# Mutating a minibinder against an I-HmuI-like protein

The target was the DNA endonuclease I-HmuI-like NUMOD-like domain-containing protein.

Target sequence: MKCEYIRGTDYLIYEDSTVISPKGRTISPWKENNTGYYLFRVRRNKKPLCLRLHRILAESFLDNPKGYTYVCHLNDIKDDNRLENLAWGMPPKNAQEGYDNGCYAYPTRRFYGVKVVCHMTEKVFIFKSIRSCADSLKLNRKNISAVLKGKKTNTYPFDFEYFEMPND

Starting binder: MTEKEKRELHKQLDLIMEKHLGNSDDATYNKLNQYADKFVEKYGKEDVLQAFEDYYEEKGDMSPAEIFILATMHMRAKMLPQ

The two are predicted to dock like this:
């Protein structure tokens, strides 16, 4: 499991969100009542500092080639800090007006496709979307979506799974 | 299964592809299962499974929709008793 030093400190953060102090102790984050974000405390340059868990995870493990300054929860659930639920993006356009419906993590949301493996042939198909998958296989899109989400038992001769598309 | 029998089964698979390609309703699924049942009854489970696999290998570039039709019948045949 990858880990990185938190910038300016001797604390370690792991991809599973575990934070380890310089003395080897596990640091337990807490939920900030006002924002719903998870926080944890470190010492940097002998001063205490409260850090946002989702921010540190993204800074440590997610590439940011476009220089975005905001980190989004893709499902808008602030206590879901799995890396696949985090993305660099822009603040919501309506944040200035007090509207908060998440942020613009548009490019990252568009990178998930569907991997299909045929049971009989083991042939692999990569589709850029559930819709493209359904159109190519001539299957019902809602049924494929339900199988992917675990809401329906898969009775097809295929295995379906989400697939992170390459950035180019 | 003899080579002549396999060629006849493959010819019937060509007709099934022509008739049902692009259909995904419940009636089509039921028809595919019926075809598989009849093939297994006539030729035996193991020979039918091998003949379906041979069809895929000999055909070459099958589309995803064609593979779905063949794989559905293969899955059905595999689930049948001898």

All structures and binding effects here were computed, not measured, and may be mistaken.

## Y56H

The Y56H variant was predicted to bind worse than the starting binder. In binder helix 3, Y56 had rested against target M120 and T121. Histidine is smaller and more polar and may have covered them less well, though the variant could not be placed reliably on the target. The starting binder remained the working design.

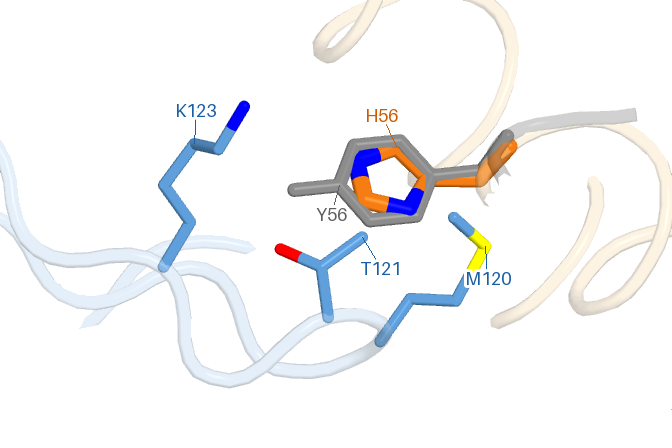
Y56H near target M120, T121 and K123, with the old side chain gray, the new one orange and target residues blue. Here and below, any dashes link polar atoms that lie close in one sampled model; the text counts only contacts that most of the models share.

## S24W+Y56T

Predicted binding was weaker with S24W+Y56T, and the pair was dropped. S24, in a binder loop, had hydrogen-bonded to the backbone of target K138 and touched L139. Tryptophan added bulk there, while threonine removed the ring lying against target M120 and T121. The modelled arrangement was uncertain, and either mutation could have been responsible.

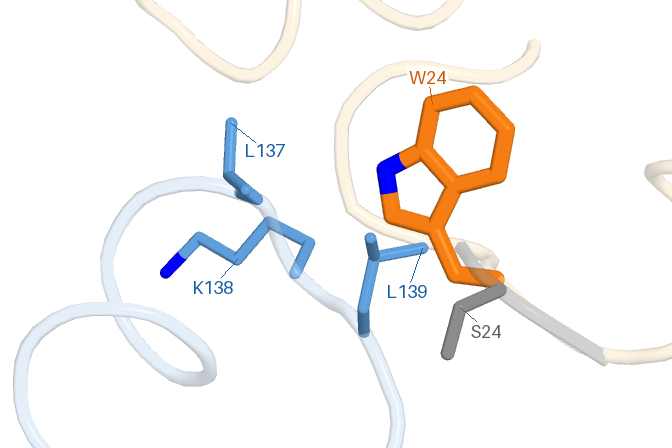
S24W near target L137, K138 and L139, with the variant overlaid on the earlier design's pose.

## E53V

E53V was expected to enhance affinity. In binder helix 3, glutamate had only grazed target M120, whereas valine settled against it, plausibly because a nonpolar side chain suits methionine better than a charged one. Elsewhere, binder P64 gained contacts with target S136 and L137, and binder A65 formed a backbone hydrogen bond with S136. This variant became the working design.

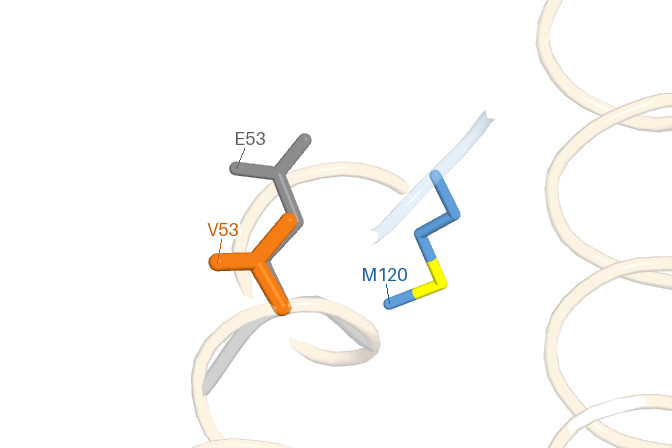
E53V beside target M120, with the old binder overlaid on the new pose.

## S24Q+Y56R

With S24Q+Y56R, the modelled interaction got weaker. Binder Q24 kept the contact with target L139 and added packing and a backbone hydrogen bond with K138. Binder R56 still touched target T121 but brought a positive charge near K123, suggesting repulsion. The binder also lost V53's contact with target M120, P64's with L137 and A65's hydrogen bond with S136. The two mutations' effects could not be separated, and neither was kept.

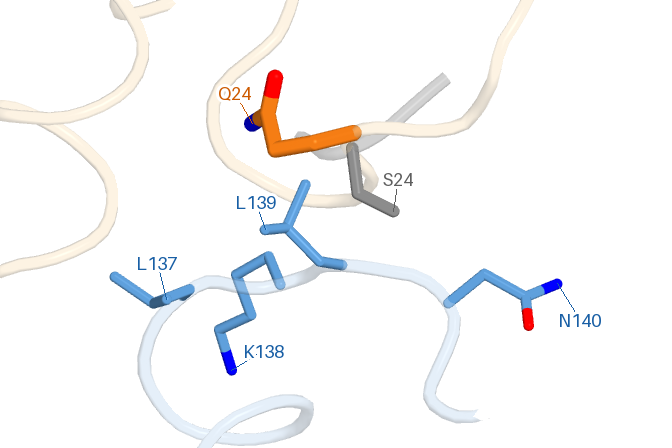
S24Q beside target L137, K138, L139 and N140.

## G22K

G22K was predicted to bind better and joined the working design. The binder's loop glycine had brushed target K138, and lysine found no lasting partner. Binder S24 shifted from target L139 to K138, while binder V53 and P64 lost their contacts with target M120 and L137, respectively. These changes did not explain the gain.

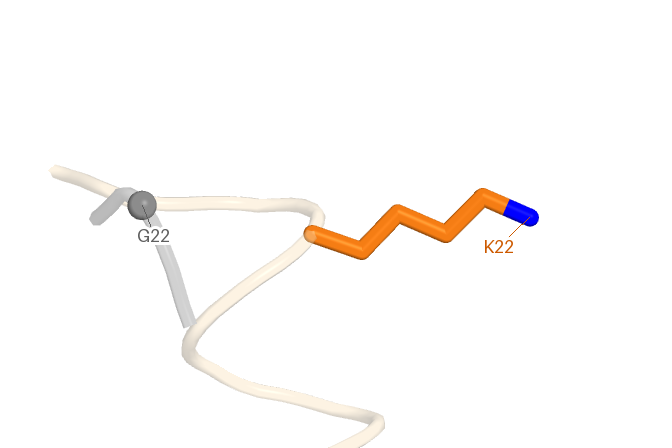
G22K, with the old binder overlaid on the new pose and no target residue near enough to draw.

## A65Y+L70F

A65Y+L70F was expected to reduce affinity sharply. Both positions lay in binder helix 4. A65 had touched target K138, and tyrosine reached L137 as well, while F70 met target M120 as leucine had. Binder F68, however, lost contact with target Y156. One or both rings may have been too bulky for the helix to sit well, and the pair was set aside.

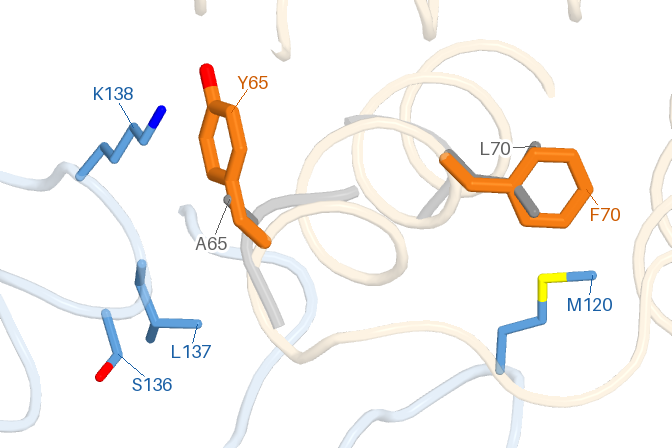
A65Y+L70F with target M120, S136, L137 and K138.

## S24L

Predicted binding was far weaker with S24L, so serine stayed. Binder S24 had lain against target K138, but the leucine variant gave no dependable bound structure. A small polar residue may suit this loop better than a larger hydrophobic one, though the uncertain structure left that a guess.

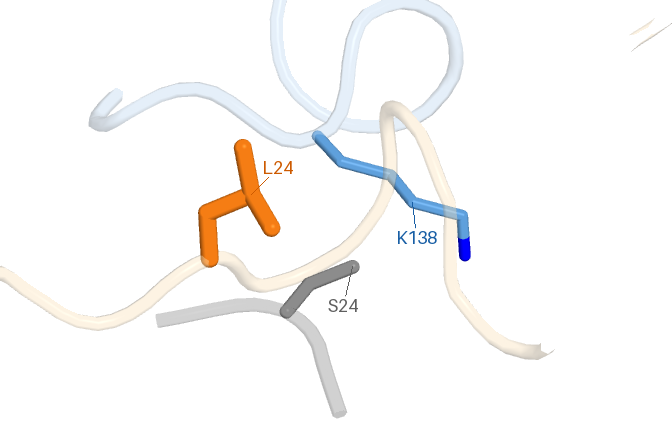
S24L near target K138, with the variant overlaid on the earlier design's pose.

## L70T

L70T left predicted binding about the same. Threonine in binder helix 4 preserved leucine's contact with target M120, while binder Y56 gained a contact with M120 and binder A65 one with target L137. The position apparently tolerated a smaller, more polar residue, but the working design kept L70.

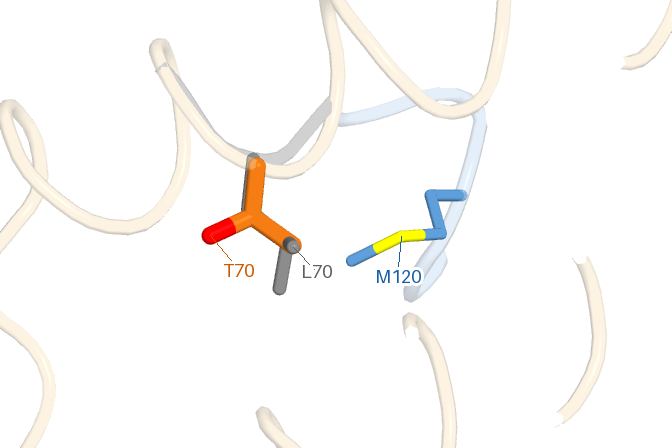
L70T beside target M120, with the old binder overlaid on the new pose.

## Y29L+M75Q

The modelled interaction got stronger with Y29L+M75Q. Y29, in binder helix 2, had hydrogen-bonded to the backbone of target T155; leucine gave up that bond and only skimmed Y156. In binder helix 4, M75 had leaned on target Y156 and P157. Glutamine kept the P157 contact and bonded to the T155 backbone, which thus changed partners.

Binder S24 also gained a backbone hydrogen bond with target K138, and binder A65 a contact with target L137. Glutamine's amide is well suited to exposed backbone, but neither mutation was tested alone. Both were carried forward.

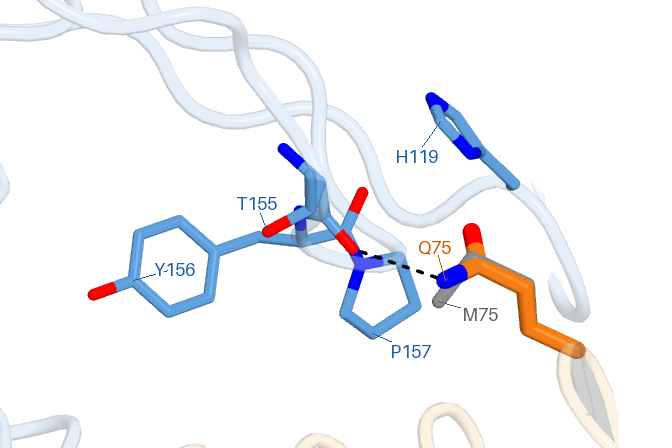
M75Q with target H119, T155, Y156 and P157, the old binder overlaid on the new pose.

## T72M+H74I

The T72M+H74I variant was predicted to bind far worse and was not kept. In binder helix 4, methionine turned T72's marginal contact with target P157 into a fuller one, and isoleucine met target M120 as H74 had. Yet binder S24 lost its backbone bond with target K138, and binder L70 came away from M120. The new shapes may have fitted locally at the expense of the wider interface.

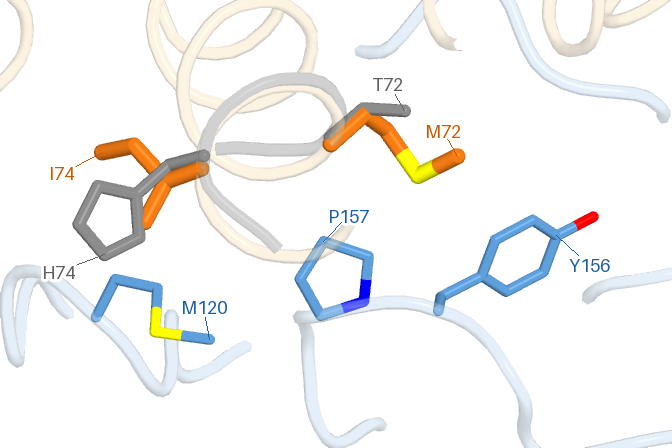
T72M+H74I with target M120, Y156 and P157, the old binder overlaid on the new pose.

## A71V+T72L

A71V+T72L made predicted binding much weaker, leaving the working design unchanged. Binder A71 had sat against target P157, with binder T72 at the fringe of that contact. Larger side chains may have held helix 4 away from the proline, but no trustworthy placement emerged to confirm this or to single out either mutation.

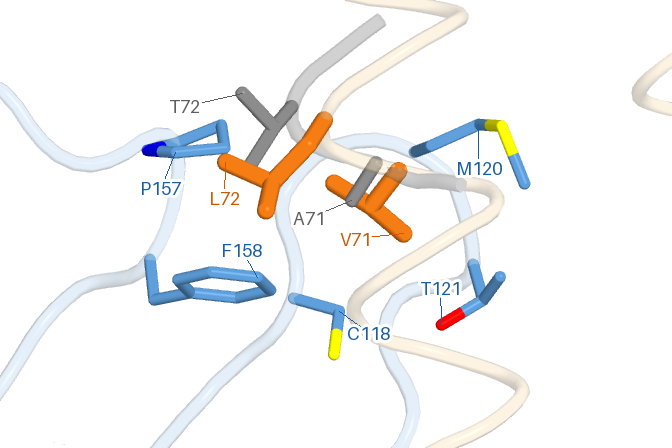
A71V+T72L with target C118, M120, T121, P157 and F158.

## V53M+I67L

Together, V53M+I67L were expected to enhance affinity, and both entered the working design. Binder M53 lay against target M120, a contact valine had by then regained. In binder helix 4, L67 retained isoleucine's contacts with target C118, F125 and F158 and also reached K123. Binder P64 picked up target S136. Leucine's different branching may have fitted this largely hydrophobic patch better, though methionine's reach could also have contributed.

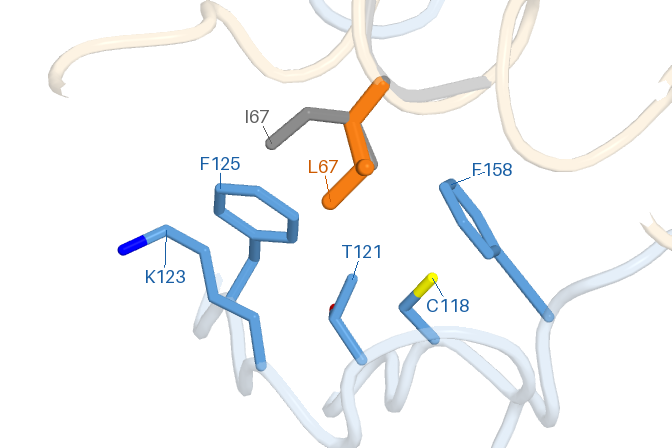
I67L among target C118, T121, K123, F125 and F158.

## M53L

The modelled interaction was essentially unchanged by M53L. Leucine and methionine both rested on target M120, suggesting that either nonpolar side chain could serve. The working design retained M53.

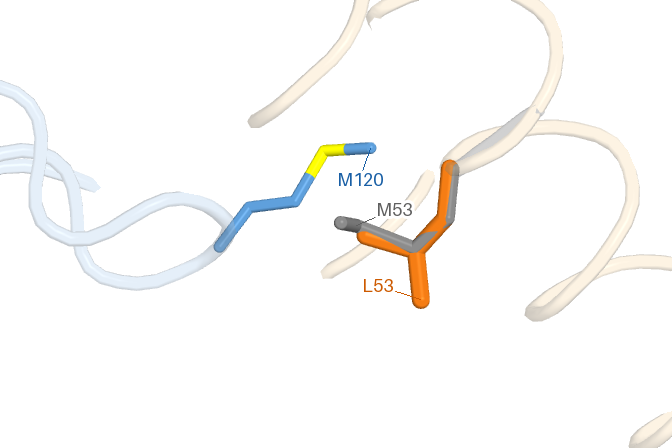
M53L beside target M120, with the old binder overlaid on the new pose.

## N23S

N23S was predicted to bind about as well as the working design and was not adopted. Asparagine and serine at this binder loop position each made only glancing contact with target K138, so there was probably little to gain or lose.

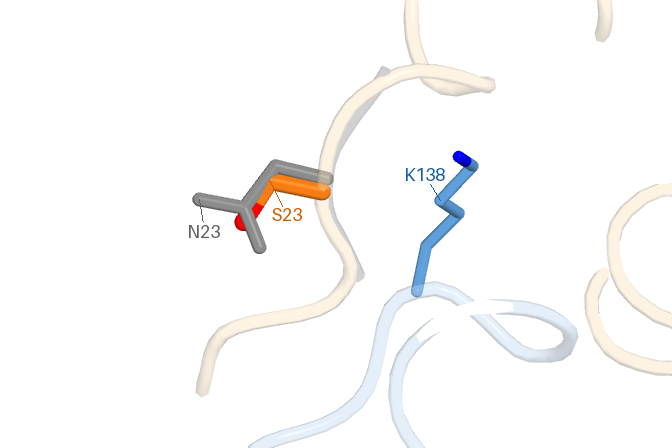
N23S near target K138.

## Q34N+M53E

Q34N+M53E was expected to reduce affinity, and neither mutation was kept. Position 34, in binder helix 2, had no persistent target contact with either side chain. Binder E53 still touched target M120, and binder P64 gained target L137. Placing a charge against methionine was the likelier cause, consistent with E53V, although an indirect effect of Q34N could not be excluded.

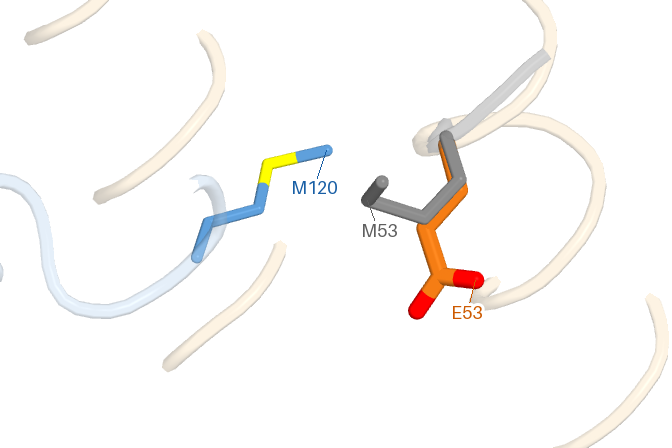
M53E beside target M120.

## The final design

The best design overall carried G22K+Y29L+E53M+I67L+M75Q relative to the start. It was predicted to bind far better than the starting binder, and its interface was modelled with confidence.

Final binder: MTEKEKRELHKQLDLIMEKHLKNSDDATLNKLNQYADKFVEKYGKEDVLQAFMDYYEEKGDMSPAELFILATMHQRAKMLPQ

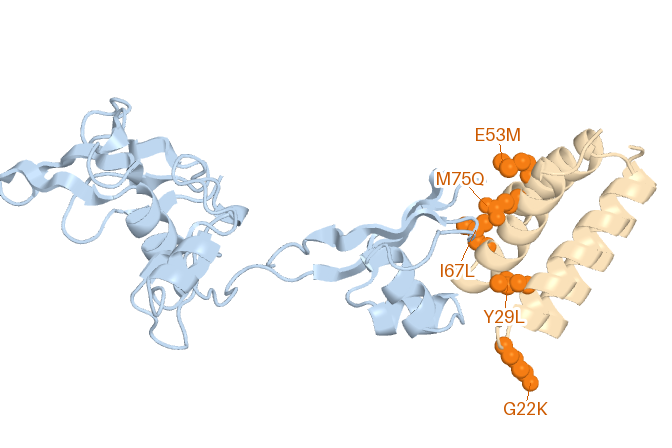
The whole final complex, with the target pale blue, the binder pale orange and side chains that differ from the start as orange spheres.

## What this target wants from a binder

The predictions favored a mostly nonpolar face on binder helix 4. L67 covered target C118, K123, F125 and F158, while the binder's aromatic F68 spanned L139, Y156, P157 and F158. Compact binder residues surrounded them: P64 against target F125, F127 and S136, A65 against L137, and A71 against P157.

Target M120 was met by binder M53, L70 and H74. The models preferred a nonpolar residue at 53, accepted threonine at 70, and did best with tyrosine at 56, beside target T121. Hydrogen bonds ran from the binder's S24 and A65 backbones to those of target K138 and S136, and from binder Q75, favored together with L29, to the T155 backbone. Lysine was favored over glycine at binder position 22 for no evident structural reason.

The predictions argued against leucine at binder position 24, glutamate at 53 and histidine at 56. They also disfavored a positive charge near target K123 and bulkier or reshaped side chains at binder positions 65, 70, 71, 72 and 74, though that evidence came only from paired mutations. An added local contact did not by itself mean stronger predicted binding, particularly when others were lost elsewhere.